User: How can a small protein grip a surface where greasy leucine, isoleucine and phenylalanine side chains lie among lysines, serines and exposed backbone? The site belongs to a metal-dependent hydrolase from unclassified Elusimicrobiota, and the design is an 80-residue minibinder.

Target: MAACITPKRVNVKPAEAEVKFQRLVSAWAKKIHAEPSRIRFQKMTKKWASCSTAGQITFNTALFAKSRKFQEAVVVHELVHLLVPNHGKLFRSIFLSFVPVGEKIFKGVSC

Starting design: QSSLTARFRVARSEAAEIERYLRKRARRTGARLDLRKRYDPRTDTYDFAIRFTPAPDENLLRAIEAIPEDLAETYELRIQ

The predicted pose of the binder on its target:
């Protein structure tokens, strides 16, 4: 009964994590100069994120439970795709310039 | 306003990707990019001369400097 909440708390639990993550994305997008056209959040079974050719980025809601460093690596990885679509030497070097330990974080992990 | 100028040599096979990257950086920041390239058949490379106006902020400069040396050998870079 003490957990009986007001209607306006409906968004606090998942929305609070989402708002915090959106702030993280916005900060990195400004820093990198790579603004996505749209950001979405979905539960995903096989990926941490995806980026469309139109610049929409979808982030897996499972990211909300991951460490800040892991979240940042995923965010930067997707934002760099707006600049360099293919995973080649250019992509890798640009990504690592912002997240130097990023490859270590991603060892054995799908994005 | 100040500008960044740079010159670098790019393998012919990499030149299009590097040019697209630089043009995207300019477009997304609203900067003017003056880019000239000249092919050298003796080395099978392009010699790029670029000027960003205004000069990039620290994060954009880092991203330009992060272009790998084995893709683009930078031999001149100035803020002026």
């Amino acid at each position: 009964m003490a957990a009986c909440i007001t209607p306006k708390r409906v968004n606090v639990k998942p929305a609070e994590a989402e708002v915090k993550f959106q702030r993280l994305v916005s900060a990195w997008a400004k820093k990198i100069h790579a603004e996505p056209s749209r950001i979405r959040f979905q539960k995903m079974t096989k990926k941490w994120a995806s980026c469309s050719t139109a610049g929409q980025i979808t982030f897996n809601t499972a990211l909300f439970a991951k460490s800040r460093k892991f979240q940042e690596a995923v965010v930067v990885h997707e934002l760099v795709h707006l600049l360099v679509p293919n995973h080649g030497k250019l992509f890798r070097s640009i990504f690592l310039s912002f997240v130097p330990v990023g490859e270590k974080i991603f060892k054995g992990v799908s994005c | 306003q100040s500008s960044l100028t740079a010159r670098f040599r790019v393998a012919r096979s990499e030149a299009a990707e590097i040019e697209r990257y630089l043009r995207k950086r300019a477009r997304r920041t609203g900067a003017r990019l003056d880019l000239r390239k000249r092919y050298d058949p003796r080395t099978d490379t392009y010699d790029f001369a670029i000027r960003f106006t205004p000069a990039p902020d620290e994060n954009l400069l880092r991203a330009i400097e992060a272009i790998p040396e084995d893709l683009a050998e930078t031999y001149e870079l100035r803020i002026q």

Reply: It has to cover the nonpolar groups without stranding the polar ones away from water or a partner. The structures and binding effects described here, however plausible, are predictions and not measurements.

The binder starts with two helices against the site. On helix 1, Tyr21 lies against target Leu83, Val84, Leu90 and Ile94, while Lys24, Arg25 and Arg28 hydrogen-bond to the target's backbone. Helix 2 runs from target Lys31 and Phe98 across to Lys89. Each mutant is made from and compared with the baseline, the best design so far.

User: What does K24F do in helix 1?

Reply: It is predicted to be harmful, so it is dropped. Lys24 hydrogen-bonds to the backbone of target Leu82 and leans on Leu83. Phenylalanine keeps the Leu83 contact but cannot donate that bond, and binder Arg28 also loses its bond to the target's Glu35 backbone. A bulky ring may suit this partly polar edge poorly.

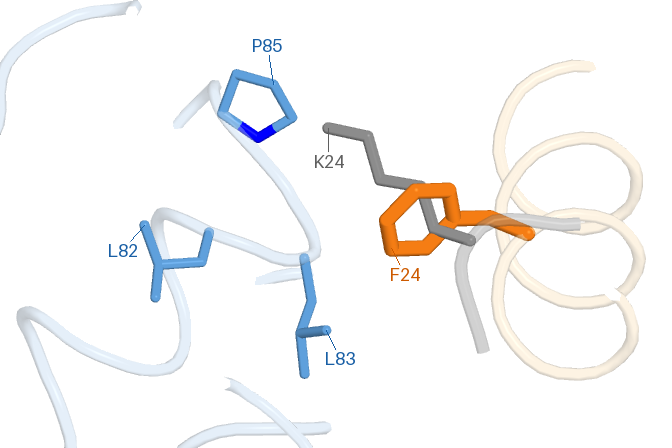
K24F near target Leu82, Leu83 and Pro85, with the old side chain gray, the new one orange and target residues blue. These views use one predicted model apiece and draw its polar contacts as dashes; the text follows the consensus of the predictions, so the two can differ.

User: What about E14D with R25Q, both in helix 1?

Reply: Predicted affinity rises, and this mutant becomes the baseline. Glu14 has no steady partner, whereas the shorter Asp14 forms a salt bridge with target Lys89. Gln25 preserves arginine's bond to the target's Ile32 backbone and its contact with Leu83, without the positive charge. Either mutation, or both, could be responsible.

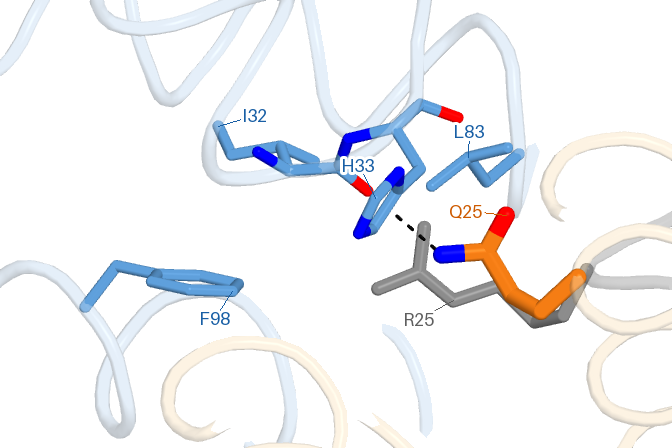
R25Q beside target Ile32, His33, Leu83 and Phe98.

User: And E76T, in strand 4?

Reply: It is predicted to be helpful and joins the baseline. Neither glutamate nor threonine makes steady contact with the target here, so the contacts do not explain the gain. Threonine generally suits strands and might support the binder's fold.

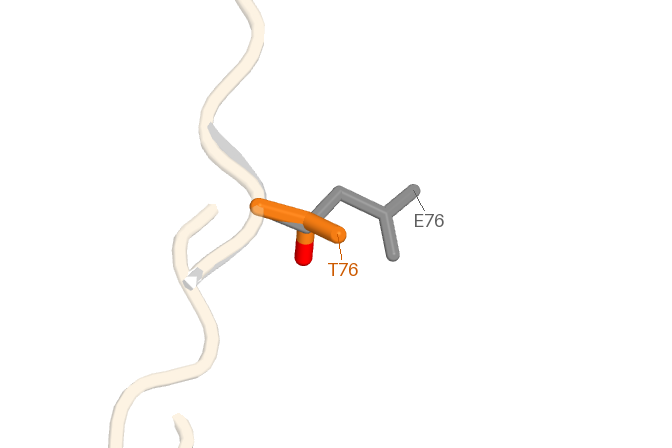
E76T, with no target residue near enough to draw.

User: How do D14E and E17Y fare together in helix 1?

Reply: Predicted affinity falls sharply, and neither is kept. In the baseline, Asp14 pairs with target Lys89, and Glu17 rests on target Val84 and Leu90. The mutant cannot be placed reliably on the target, so its contacts are unknown. Lengthening the acid might disrupt the salt bridge, and tyrosine might crowd the surface, but their effects cannot be separated.

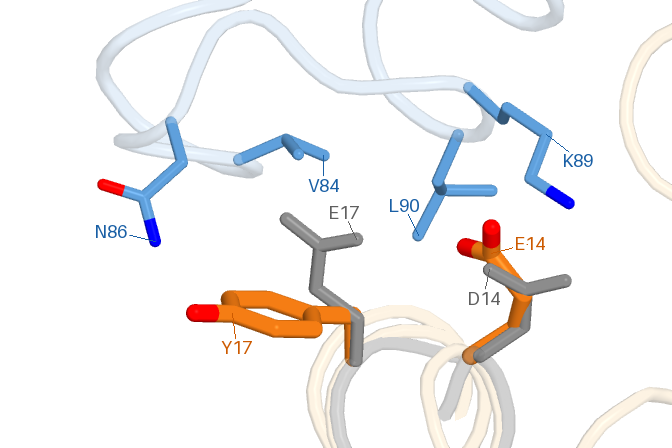
D14E and E17Y laid onto the baseline's pose, near target Val84, Asn86, Lys89 and Leu90.

User: What happens with L71Q in helix 2?

Reply: It comes out behind in the prediction, so leucine stays. Leu71 lies against target Lys89, while glutamine finds no lasting contact, and binder Ile67 loses touch with target Ile94. Lysine has a long hydrocarbon stem below its charge, which probably favors a nonpolar neighbor over an amide.

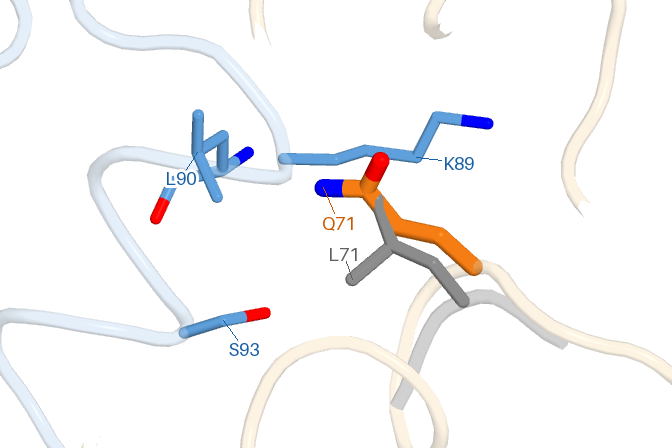
L71Q alongside target Lys89, Leu90 and Ser93.

User: And A63V, on the same helix?

Reply: This mutation is predicted to be damaging and is set aside. Valine meets target Ile94 and Phe98 just as alanine does. However, the backbone hydrogen bond from binder Ala66 to target Ser93 disappears, as does binder Ile67's contact with Ile94. Although other contacts form, the branched side chain may change how the helix seats.

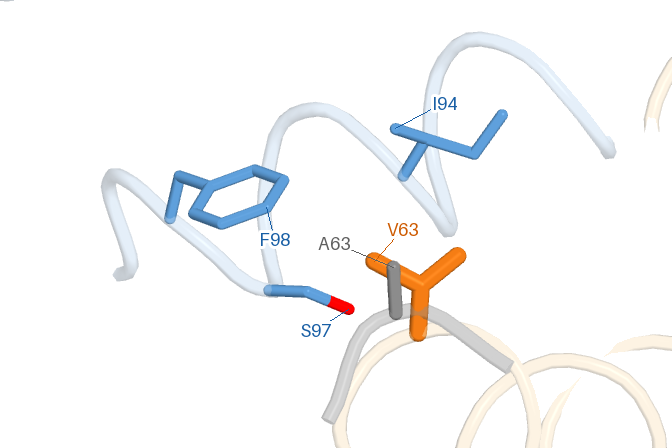
A63V facing target Ile94, Ser97 and Phe98.

User: What about E17L in helix 1 with D34E in strand 2?

Reply: The pair is predicted to be tolerated, with no clear gain, so the baseline stands. Glu17 sits on target Val84 and Leu90, whereas leucine only grazes target Pro85 and Leu90. Binder position 34 has no steady contact with either acid. A greasier side chain does not necessarily fit a greasy patch more closely.

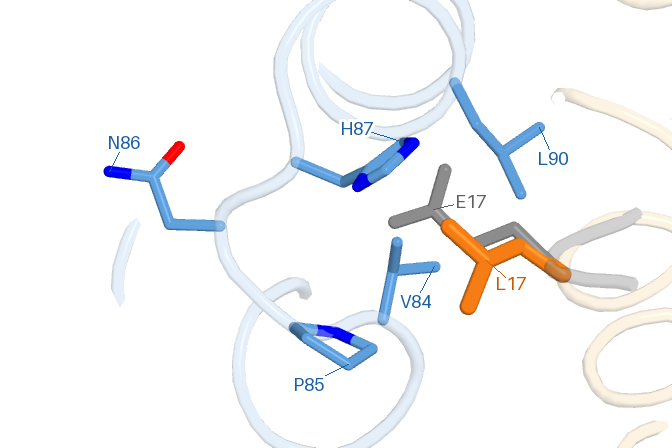
E17L near target Val84, Pro85, Asn86, His87 and Leu90.

User: What does P68L do in helix 2?

Reply: It comes out ahead in the prediction and is carried forward. Neither the baseline's proline nor the new leucine holds a steady target contact. Elsewhere, binder Asn59 gains target Phe98 and binder Leu71 gains target Leu90, while other contacts go, including binder Ala66's bond to target Ser93. The benefit may be indirect: proline restricts the backbone and lacks an amide hydrogen, so replacing it could let the helix settle differently.

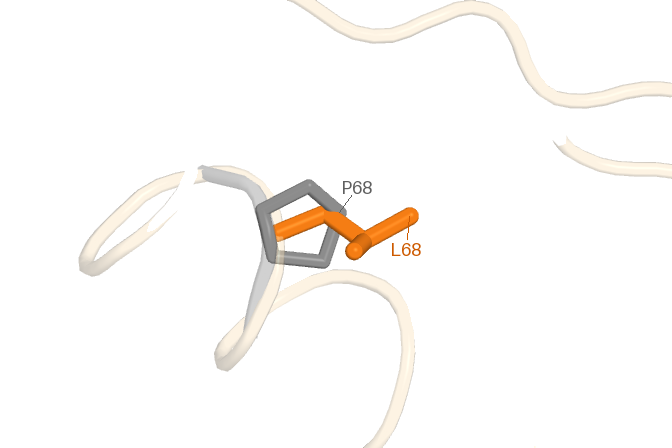
P68L, with no target residue close enough to show.

User: How does I18T fare in helix 1?

Reply: Predicted affinity is about unchanged, and the baseline keeps isoleucine. Both side chains merely brush target Leu90, which may be why a smaller, more polar residue costs little.

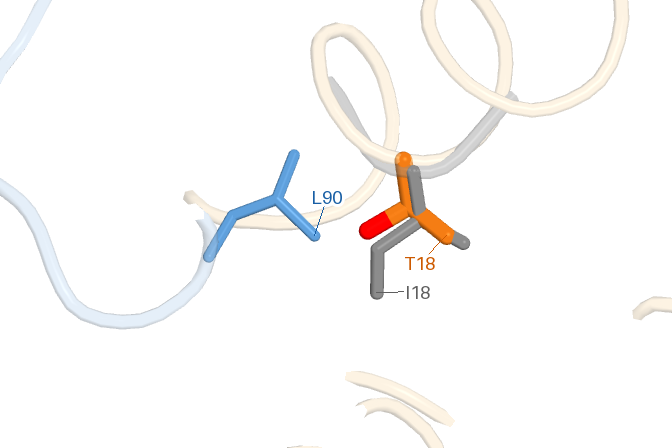
I18T next to target Leu90.

User: And Q25H in helix 1 with L60S in helix 2?

Reply: Together they are predicted to be harmful, and both are dropped. Gln25 bonds to the target's Ile32 backbone and touches Leu83, while histidine gives up both and only skims target His33. Binder position 60 has just a glancing contact with His33, as leucine or serine. The lost bond is a plausible cause, but serine may contribute too.

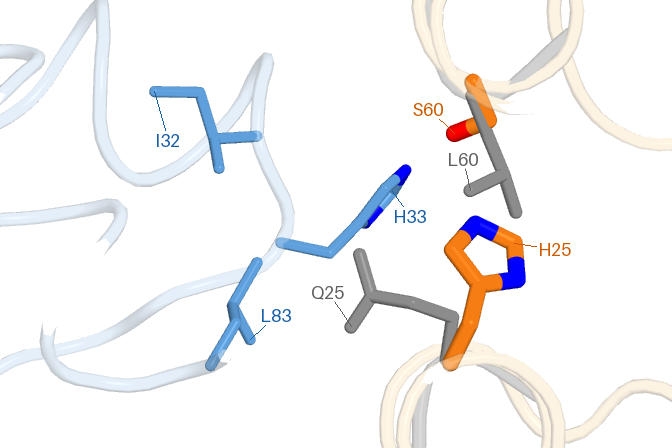
Q25H and L60S near target Ile32, His33 and Leu83.

User: What about L71F in helix 2?

Reply: It is predicted to be harmless but is not adopted. Like leucine, phenylalanine covers target Lys89 and Leu90. Binder Asp70 gains a backbone hydrogen bond to Lys89, while binder Asp14 loses its salt bridge. Taken with L71Q, this suggests that nonpolar character matters more here than exact shape.

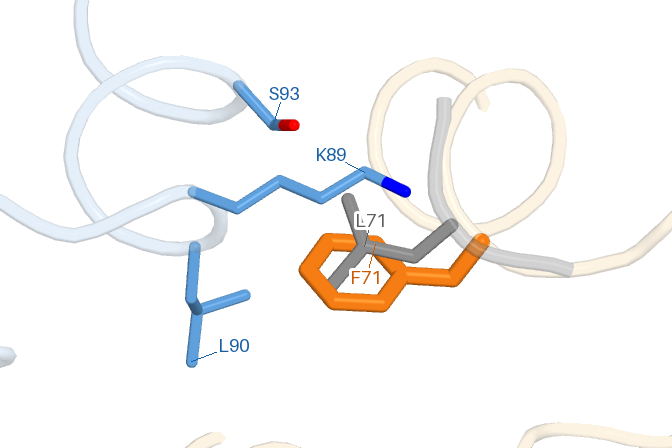
L71F beside target Lys89, Leu90 and Ser93.

User: And I67F, one turn away?

Reply: It comes out level in the prediction, leaving the baseline as it is. Ile67 spans target Leu90 and Ile94, while phenylalanine reaches only Leu90. Binder Ala63 picks up Ile94 and binder Ile18 settles onto Leu90, which may compensate.

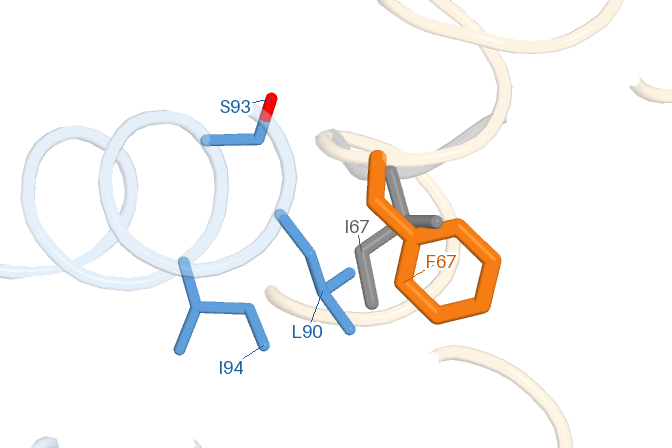
I67F facing target Leu90, Ser93 and Ile94.

User: What happens with N59K in helix 2?

Reply: Predicted affinity falls, so asparagine stays. Both residues lie against target Lys31 and Phe98, but lysine brings a positive charge near that of Lys31, and repulsion is a reasonable inference. Binder Arg62 also stops resting on target Ser97, and binder Glu17 leaves target Val84.

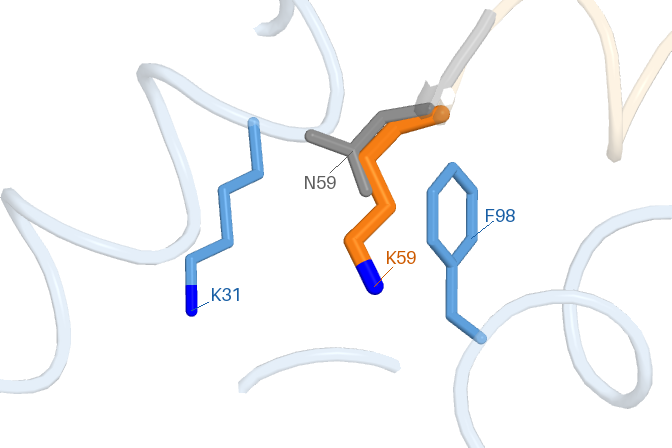
N59K near target Lys31 and Phe98.

User: How does N59H compare?

Reply: Histidine is predicted to be tolerated, without displacing the baseline. It keeps asparagine's contact with target Lys31 but loses Phe98. Being mostly uncharged, it would avoid the repulsion proposed for lysine.

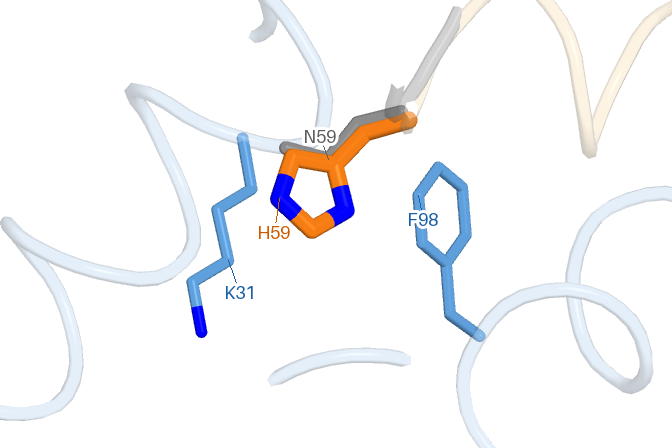
N59H alongside target Lys31 and Phe98.

User: What does L60N do next door?

Reply: It is predicted to be damaging and is discarded. Leu60 hardly reaches target His33, while asparagine hydrogen-bonds to it, and binder Lys24 loses its bond to the target's Leu83 backbone. A new hydrogen bond may not repay the cost of taking polar groups out of water. Both mutants with a polar residue at position 60 fall behind, hinting that leucine supports local packing, though only this one isolates the position.

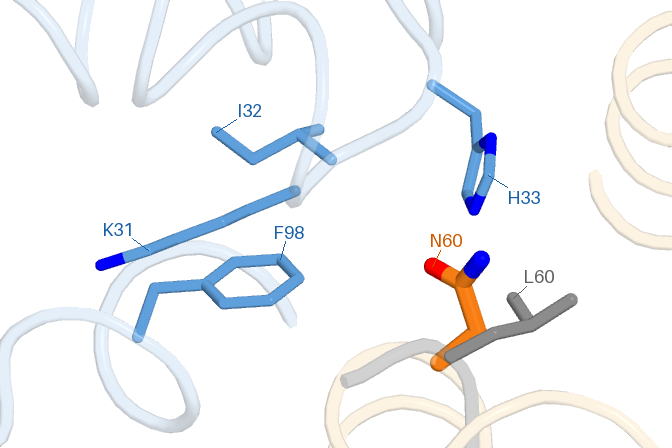
L60N among target Lys31, Ile32, His33 and Phe98.

User: What about E17K with K24E in helix 1?

Reply: Predicted affinity holds about steady, and the baseline is unchanged. Lys17 only grazes target Leu90, where glutamate rests on both Val84 and Leu90. Glu24 loses lysine's bond to the target's Leu83 backbone and scarcely meets that residue. The thinner contacts do not explain the even result, though the swap does preserve net charge.

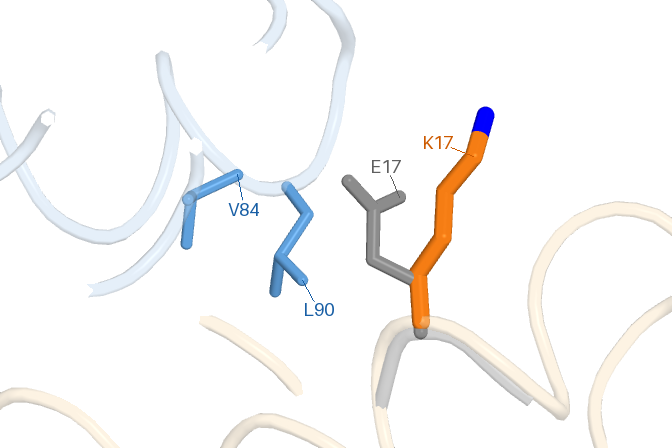
E17K near target Val84 and Leu90.

User: And N59D in helix 2?

Reply: It is predicted to be harmless, with no clear advantage, so it is not kept. Aspartate forms a salt bridge with target Lys31 but gives up asparagine's contact with target Phe98. These may offset each other, especially as exposed salt bridges compete with water.

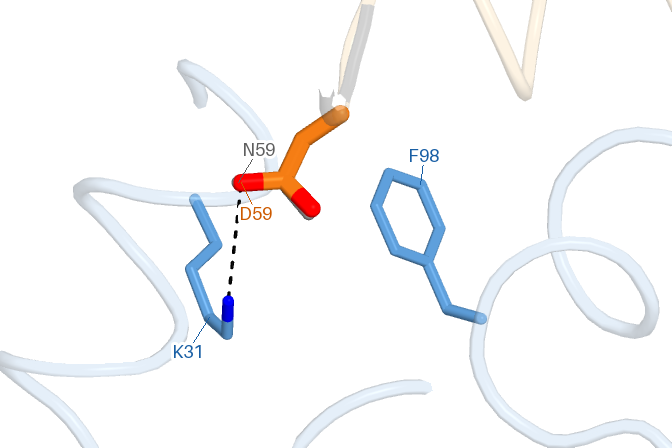
N59D beside target Lys31 and Phe98.

User: Which design is best overall?

Reply: The one carrying E14D, R25Q, P68L and E76T. It comes out far ahead of the start in the prediction, with a confidently modelled interface.

Final design: QSSLTARFRVARSDAAEIERYLRKQARRTGARLDLRKRYDPRTDTYDFAIRFTPAPDENLLRAIEAILEDLAETYTLRIQ

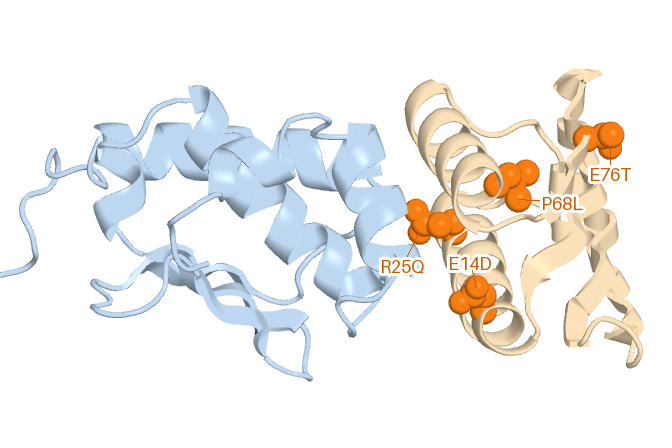
The final complex, with the target pale blue, the binder pale orange and the side chains changed by E14D, R25Q, P68L and E76T as orange spheres.

User: What does this target want from a binder?

Reply: The predictions favor a nonpolar center with polar partners around it. In the center, binder Tyr21 covers target Leu83 and Ile94, and binder Ala63, Ile67 and Leu71 line the target surface from Phe98 through Leu90 to Lys89. Position 63 does better with small alanine than with valine, while 67 and 71 each accept an aliphatic or aromatic side chain.

At the rim, binder Asp14 pairs with target Lys89, and binder Lys24 and Gln25 donate hydrogen bonds to the target's backbone. Binder Asp57, Arg62 and Asp70 bond to target His33, Ser97 and Ser93, respectively, though no mutant tests them. Not every rim contact is essential, since some mutants lose the Asp14 bridge or the Lys24 bond and stay level. Binder position 59 accepts asparagine, histidine or aspartate. Away from direct contact, leucine at 68 and threonine at 76 are favored, perhaps for the binder's own structure.

The predictions argue against phenylalanine at binder position 24, lysine at 59, asparagine at 60, valine at 63 and glutamine at 71. They also disfavor Q25H with L60S and, most strongly, D14E with E17Y.